# Substitutions in a nanobody against a Streptomyces PqqD family chaperone

The target was a lasso peptide biosynthesis PqqD family chaperone from Streptomyces, and the binder was a nanobody (VHH).

Target sequence: MTPLMAEQVSVVETEYGMVLLDERTGEYWQLTPSASTIVARLRDGGGVEEAVVALTRAFDVNEETARRDTLALVERLVQLQVMTR

Starting nanobody sequence: QVQLQESGGGLVQPGGSLRLSCAASGFIIFGVPMYWVRQAPGEGREWVSVISDIGGSTYYADSVKGRFTIARDNVKNTLYLLMDSLKSDDTAVYYCAARIPSLSTGDPEIHWGQGTQVTVSS

Here is the predicted structure of the unmutated complex.
Amino acid sequence: MTPLMAEQVSVVETEYGMVLLDERTGEYWQLTPSASTIVARLRDGGGVEEAVVALTRAFDVNEETARRDTLALVERLVQLQVMTR
Amino acid sequence: QVQLQESGGGLVQPGGSLRLSCAASGFIIFGVPMYWVRQAPGEGREWVSVISDIGGSTYYADSVKGRFTIARDNVKNTLYLLMDSLKSDDTAVYYCAARIPSLSTGDPEIHWGQGTQVTVSS
Repeated sequence: MTPLMAEQVSVVETEYGMVLLDERTGEYWQLTPSASTIVARLRDGGGVEEAVVALTRAFDVNEETARRDTLALVERLVQLQVMTR
Repeated sequence: QVQLQESGGGLVQPGGSLRLSCAASGFIIFGVPMYWVRQAPGEGREWVSVISDIGGSTYYADSVKGRFTIARDNVKNTLYLLMDSLKSDDTAVYYCAARIPSLSTGDPEIHWGQGTQVTVSS
């Protein structure tokens, strides 16, 4: 299943990074460029494999590690109620 | 707000083991360079271990190599330091640190936890 951004979450893109803002609670989280790459692909309607490909093209990381880390990030974002499955 | 909170320190005998935890809030640790740094009484801070931004490459100071393991749990948003074969020279306050770029300038900023005491004593 492709995870989706929760309706109350705004994505704020800045010159130096992405911030996820939960407008219901006021909580926010800064993301690194690599985490931002994952979130951007998923937000645009891509799947986990599309995010994995983007990571391996932009960063020095192999596909197996990129997949494991992408899935871990998605799980964390679902736990934070930033994403839904 | 970025926060780091260490835990898991304590008193242990030489040869013993401890696991330190560093729980992060206000940022997602995925892809963030993170560090363990220690400070023994009366001394400056000494670099201990680094886990790199993506891919999770790890680096260790010679004094701990082979005995300590740094690990990152992206699901729990927590950094760990697994310490084995502890020696009296390992007695110190252990700090977790993260290098996070400023959202306004892009300049790297180091954020530090408050530290956890590790005491190795016979």

The modelled site on the target combined strand residues, including Val19, Tyr28 and Gln30, with helical residues such as Ser34, Ala35, Ile38, Asp69 and Leu73. Loops contributed Tyr16, Leu31, Thr32, Phe59 and Val61. Numbering is sequential along each chain and follows no antibody scheme.

All structures and outcomes were computed, and none was measured in a laboratory. Each trial made substitutions in the binding loops (CDRs) of the working design, meaning the best nanobody so far. At first this was the starting sequence, which could not be placed on the target with confidence.

## Trial 1: p.Ile54Ser

The CDR2 substitution p.Ile54Ser was predicted to weaken binding. It exchanged a branched hydrophobic side chain for a small polar one. Lost nonpolar surface may have been the cost, but neither version had a reliable pose to show it.

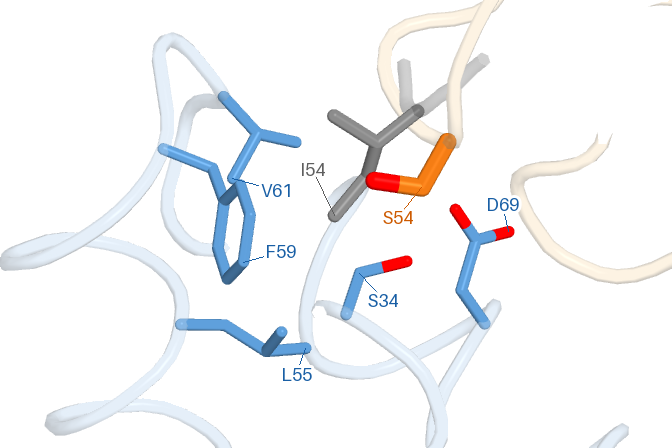
The p.Ile54Ser substitution, with the old side chain in gray, the new one in orange, and target Ser34, Leu55, Phe59, Val61 and Asp69 in blue. Here and below, any dashes link polar atoms that lie close in one sampled model; the text goes by what most predictions agree on, which may be fewer bonds.

## Trial 2: p.Ile28Asn

With p.Ile28Asn in CDR1, the nanobody scored below the working design. Asparagine is close to isoleucine in size, but its amide is costly to bury without hydrogen-bond partners. The placement was too uncertain to tell whether that applied here.

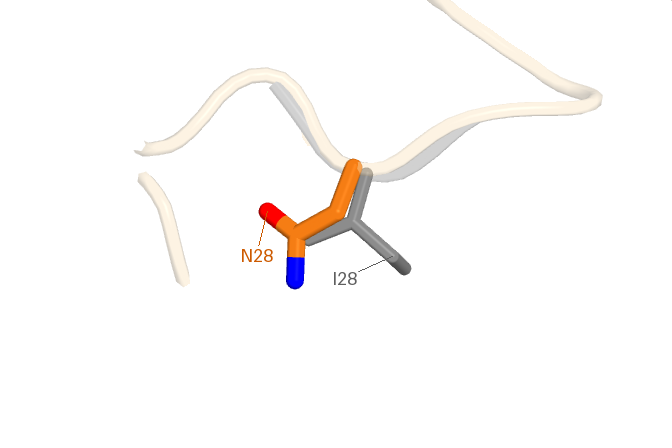
The p.Ile28Asn substitution, with the old binder laid onto the new pose and no target residue near enough to draw.

## Trial 3: p.Gly55His + p.Gly106Tyr

The pair p.Gly55His + p.Gly106Tyr was computed to be unfavorable. Rings replaced glycines in CDR2 and CDR3, adding bulk and restricting the backbone. Either could have disturbed a loop, though no dependable contacts were available to check.

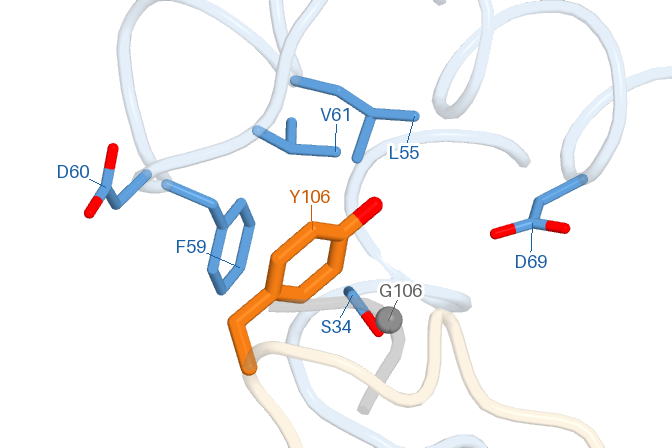
The p.Gly106Tyr substitution with target Ser34, Leu55, Phe59, Asp60, Val61 and Asp69, the old binder overlaid on the new pose.

## Trial 4: p.Phe30Tyr + p.Gly106Asn

Combining p.Phe30Tyr + p.Gly106Asn left predicted binding about the same. CDR1 gained a hydroxyl on an existing ring and CDR3 gained an amide, yet the pose remained unsettled. The pair was not kept.

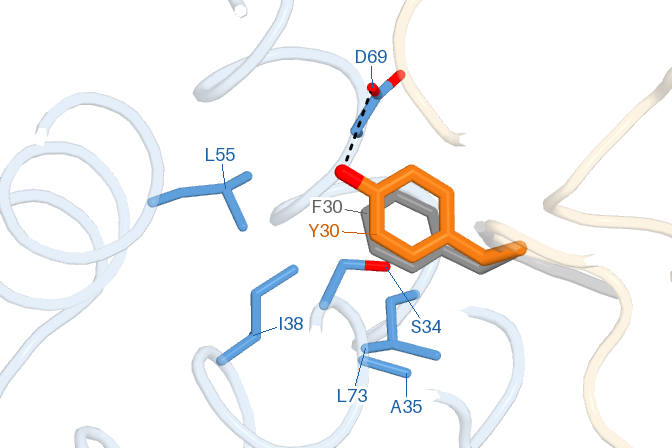
The p.Phe30Tyr substitution with target Ser34, Ala35, Ile38, Leu55, Asp69 and Leu73.

## Trial 5: p.Ser102Gln + p.Ser104Arg

The variant p.Ser102Gln + p.Ser104Arg scored below the working design. Two small CDR3 serines became long, flexible residues, one positively charged. Without a trustworthy pose, the effects of size and charge could not be separated.

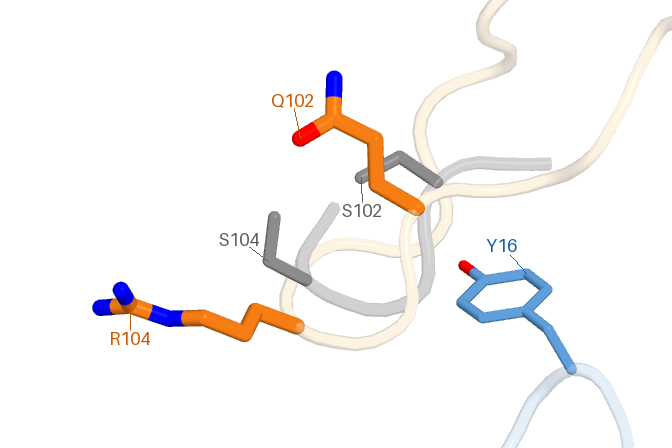
The p.Ser102Gln + p.Ser104Arg substitutions with target Tyr16.

## Trial 6: p.Thr105Ile

Binding was predicted to weaken with p.Thr105Ile. This CDR3 substitution preserved branching near the backbone but traded a hydroxyl for more hydrocarbon. The hydroxyl may have been useful, although the uncertain model identified no partner for it.

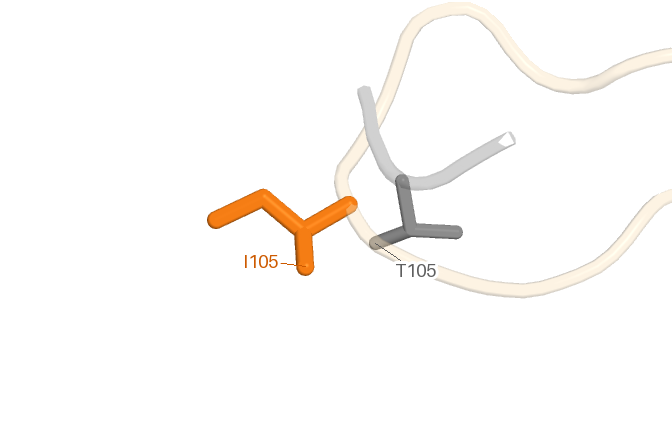
The p.Thr105Ile substitution, with the old binder superimposed on the new pose and no target residue within drawing range.

## Trial 7: p.Gly106Tyr

On its own, p.Gly106Tyr was computed to be unfavorable. The tyrosine therefore carried a penalty even without the histidine of trial 3. CDR3 may have accommodated a large ring poorly here, but the pose was again unresolved.

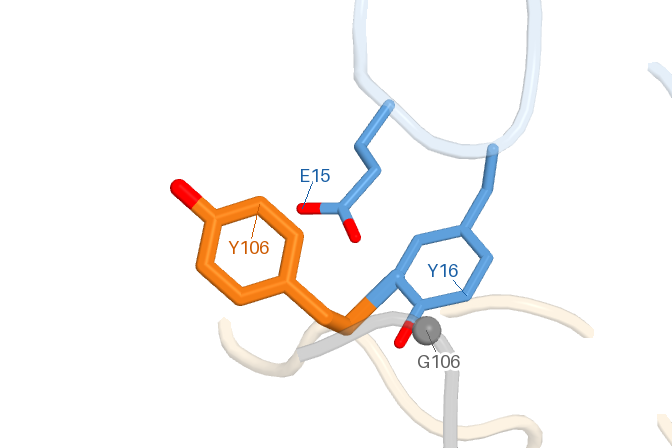
The p.Gly106Tyr substitution with target Glu15 and Tyr16.

## Trial 8: p.Val32Thr

The p.Val32Thr variant scored about level with the working design and was set aside. Threonine has nearly the shape of valine, so this CDR1 substitution mainly altered polarity. It did not settle the nanobody's placement.

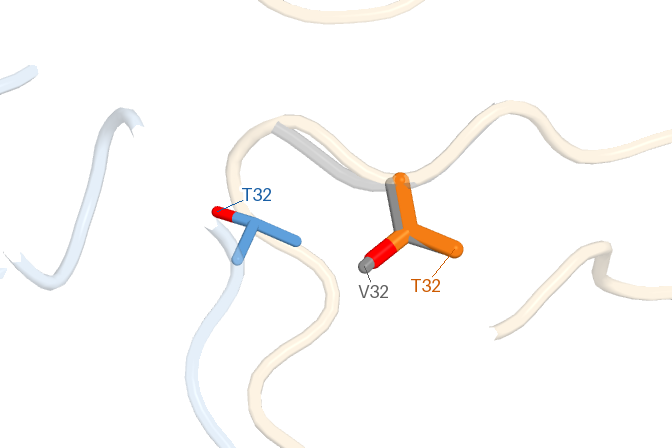
The binder's p.Val32Thr substitution with the target's Thr32.

## Trial 9: p.Gly31Gln + p.Leu103Tyr

Together, p.Gly31Gln + p.Leu103Tyr were predicted to weaken binding. CDR1 lost a flexible glycine, while CDR3 exchanged an aliphatic side chain for a larger aromatic one. No reliable contacts pointed to either as the cause.

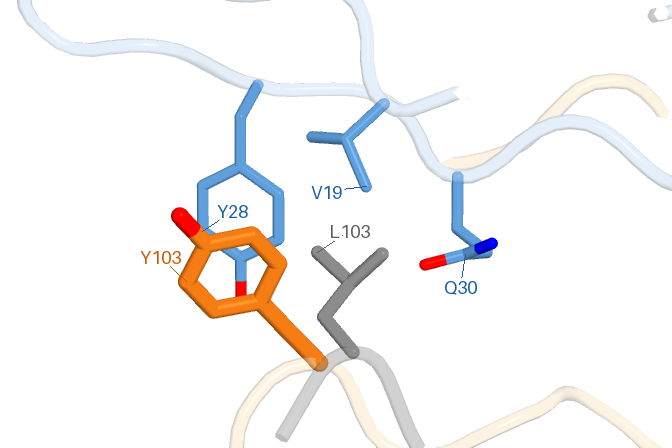
The p.Leu103Tyr substitution with target Val19, Tyr28 and Gln30, the old binder laid onto the new pose.

## Trial 10: p.Ser104Asn

Predicted binding was essentially unchanged by p.Ser104Asn, which was not retained. One small, neutral polar residue replaced another in CDR3, and the binding arrangement stayed in doubt.

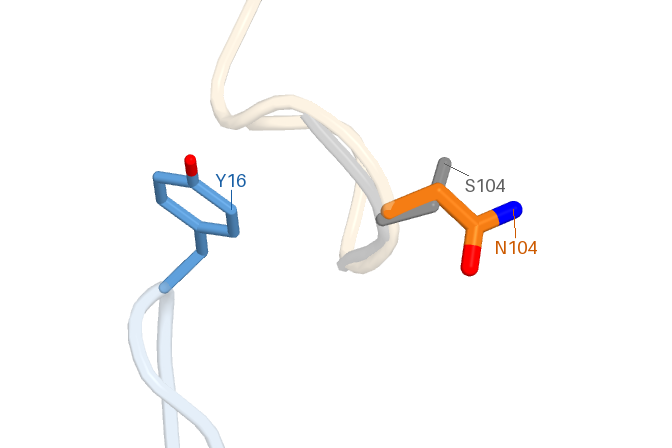
The p.Ser104Asn substitution with target Tyr16.

## Trial 11: p.Gly26Ser + p.Ile54Arg

The combination p.Gly26Ser + p.Ile54Arg scored below the working design, still the starting sequence. As in trial 1, binder position 54 lost its hydrophobic residue, this time to a charged one. The CDR1 glycine could also have mattered, and no credible pose distinguished the two explanations.

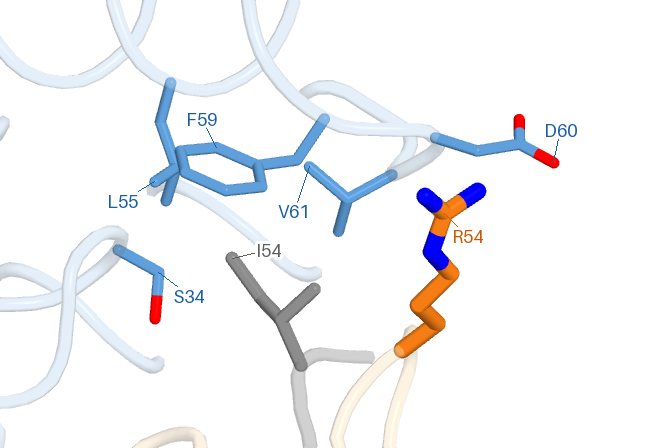
The p.Ile54Arg substitution with target Ser34, Leu55, Phe59, Asp60 and Val61.

## Trial 12: p.Phe30Tyr + p.Ile100Leu

The pair p.Phe30Tyr + p.Ile100Leu was predicted to strengthen binding, and both substitutions entered the working design. The complex now had an interpretable pose. In CDR1, Tyr30 lay against target Ser34, Ala35, Ile38 and Asp69, with a hydrogen bond to Asp69 and a backbone hydrogen bond to target Thr32. In CDR3, Leu100 only grazed target Gln30.

Tyrosine plausibly suited this helical patch because its ring can cover nonpolar surface while its hydroxyl can bond to a carboxylate. Still, neither substitution was tried alone, and the same tyrosine had brought no gain alongside p.Gly106Asn in trial 4. The credit belonged to the pair.

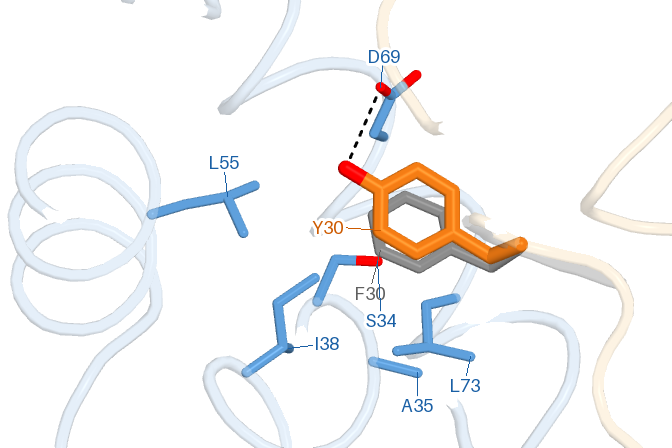
The p.Phe30Tyr substitution among target Ser34, Ala35, Ile38, Leu55, Asp69 and Leu73.

## Trial 13: p.Val32Ala

With p.Val32Ala, the nanobody scored far above the working design and replaced it. The binder's Val32 had rested against the target's Thr32, which the smaller alanine hardly reached. Elsewhere, binder Leu100 went from a glancing contact to packing against target Gln30.

One inference is that the branched valine had propped the surfaces apart, and trimming it let CDR3 settle closer. That would fit the neutral result for similarly shaped threonine in trial 8, although that trial used the starting sequence. Reducing one contact can benefit the interface as a whole.

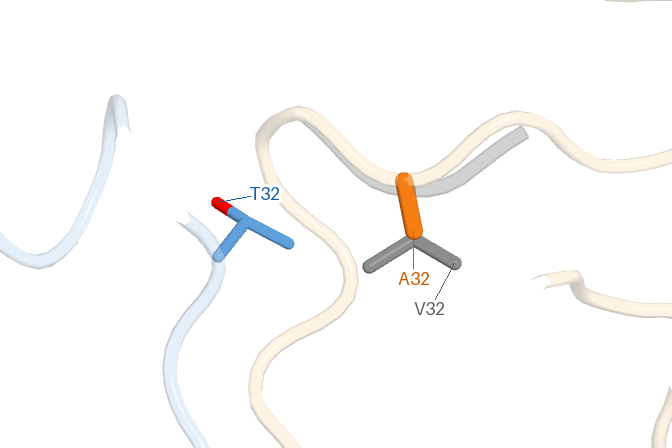
The binder's p.Val32Ala substitution with the target's Thr32.

## Trial 14: p.Ile29Thr + p.Ile54Ser

Introducing p.Ile29Thr + p.Ile54Ser was computed to be strongly unfavorable. Binder position 29 in CDR1 had no consistent target contact with either side chain. Binder Ile54, however, had nestled against target Ser34, Phe59 and Val61, whereas serine merely brushed these and Asp69.

Phenylalanine and valine offer a hydrophobic surface that a short, polar serine covers poorly. Lost packing was thus the likelier explanation, in agreement with trial 1, though an effect of Thr29 on the shape of CDR1 could not be excluded.

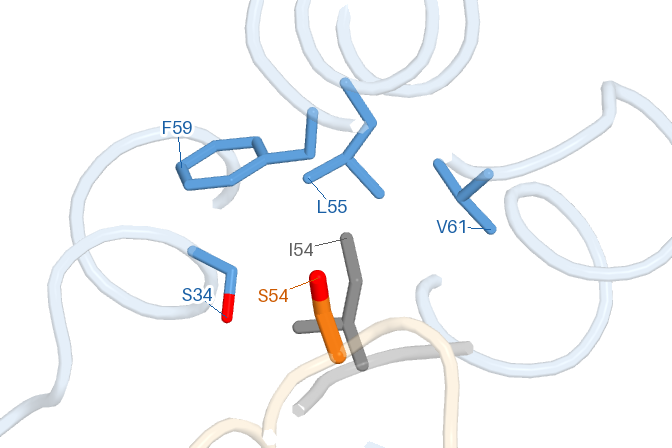
The p.Ile54Ser substitution with target Ser34, Leu55, Phe59 and Val61.

## Trial 15: p.Ile54Ser + p.Ser104Arg

The variant p.Ile54Ser + p.Ser104Arg scored below the working design. Binder position 54 lost its packing with target Ser34, Phe59 and Val61 and kept no stable contact. At binder position 104, arginine skimmed target Tyr16 just as serine had, gaining no evident contact from its length. The uncovered hydrophobic patch was again the probable cost, although the arginine had also been part of an unfavorable pair in trial 5.

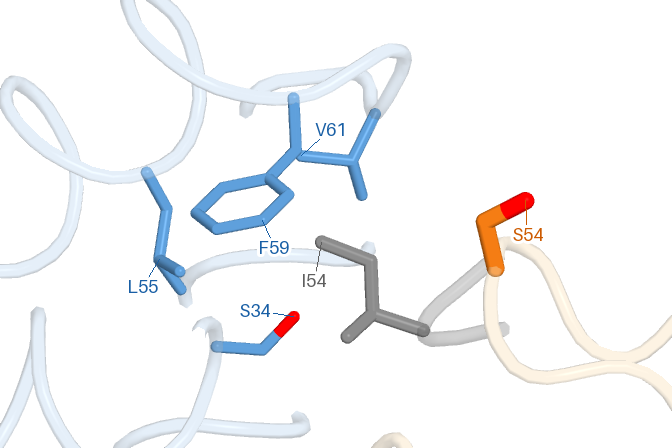
The p.Ile54Ser substitution shown alongside target Ser34, Leu55, Phe59 and Val61.

## Trial 16: p.Tyr30Val

The substitution p.Tyr30Val was predicted to weaken binding greatly, so tyrosine stayed. Valine preserved the backbone hydrogen bond to target Thr32 but lost the packing against Ser34, Ala35, Ile38 and Asp69, along with the hydrogen bond to Asp69. It met target Leu73 instead, and binder Gln1 gained a backbone hydrogen bond to target Tyr28.

These new contacts did not compensate. The helical patch appeared to need the reach of tyrosine, its hydroxyl, or both, since valine removed them together.

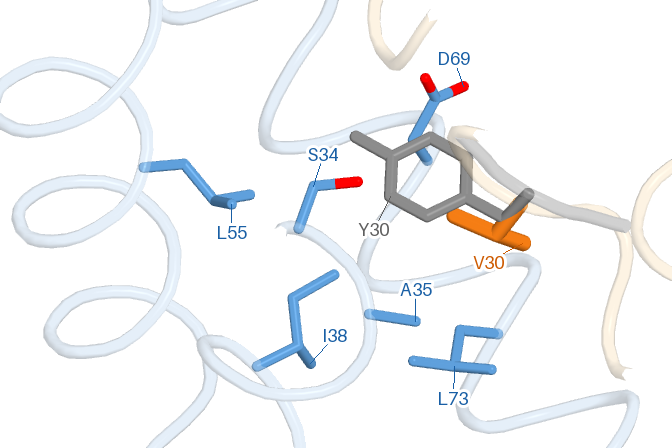
The p.Tyr30Val substitution with target Ser34, Ala35, Ile38, Leu55, Asp69 and Leu73.

## The resulting design

The best design overall came from trial 13 and carried p.Phe30Tyr + p.Val32Ala + p.Ile100Leu. It scored far above the starting nanobody, and its interface was predicted with moderate confidence.

Final nanobody sequence: QVQLQESGGGLVQPGGSLRLSCAASGFIIYGAPMYWVRQAPGEGREWVSVISDIGGSTYYADSVKGRFTIARDNVKNTLYLLMDSLKSDDTAVYYCAARLPSLSTGDPEIHWGQGTQVTVSS

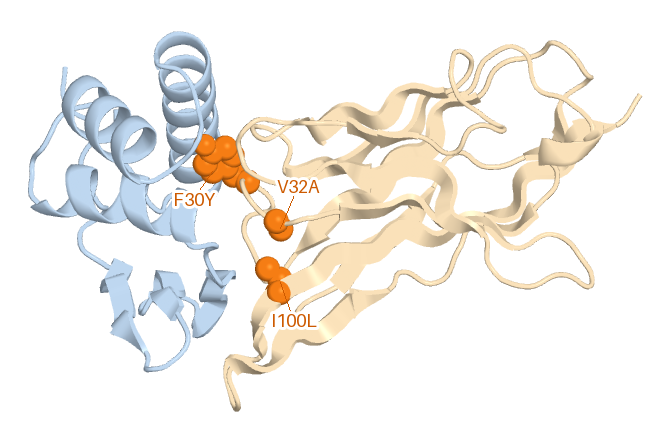
The whole final complex, with the target in pale blue, the binder in pale orange and the side chains that differ from the start as orange spheres.

## What this target wants from a binder

The predictions favored tyrosine at binder position 30, covering the target's helical patch and bonding to Asp69, and a hydrophobic isoleucine at position 54 against target Phe59 and Val61. They also favored a small alanine at binder position 32. Leucine at position 100 packed against target Gln30, though its separate contribution was untested.

Target Gln30 was a hub of the modelled interface. It formed backbone-to-backbone hydrogen bonds with binder Gly26 and Ile28, shared a backbone hydrogen bond with Pro101, and lay against Phe27 and Leu103. Binder Ile28 and Leu103 also met target Leu31 and Val19, respectively, suggesting that aliphatic side chains suit both positions. From the framework, Gln1 engaged target Tyr28, Val75 met target Ala72 and Glu75, and Asn77 met target Arg76.

Among single substitutions in the binder, the predictions argued against valine at 30, serine at 54, asparagine at 28, isoleucine at 105 and tyrosine at 106. Arginine at 54 or 104 was disfavored too, but was tried only in pairs. Overall, they favored keeping the aromatic and hydrophobic anchors at 30 and 54 while avoiding bulk at 32.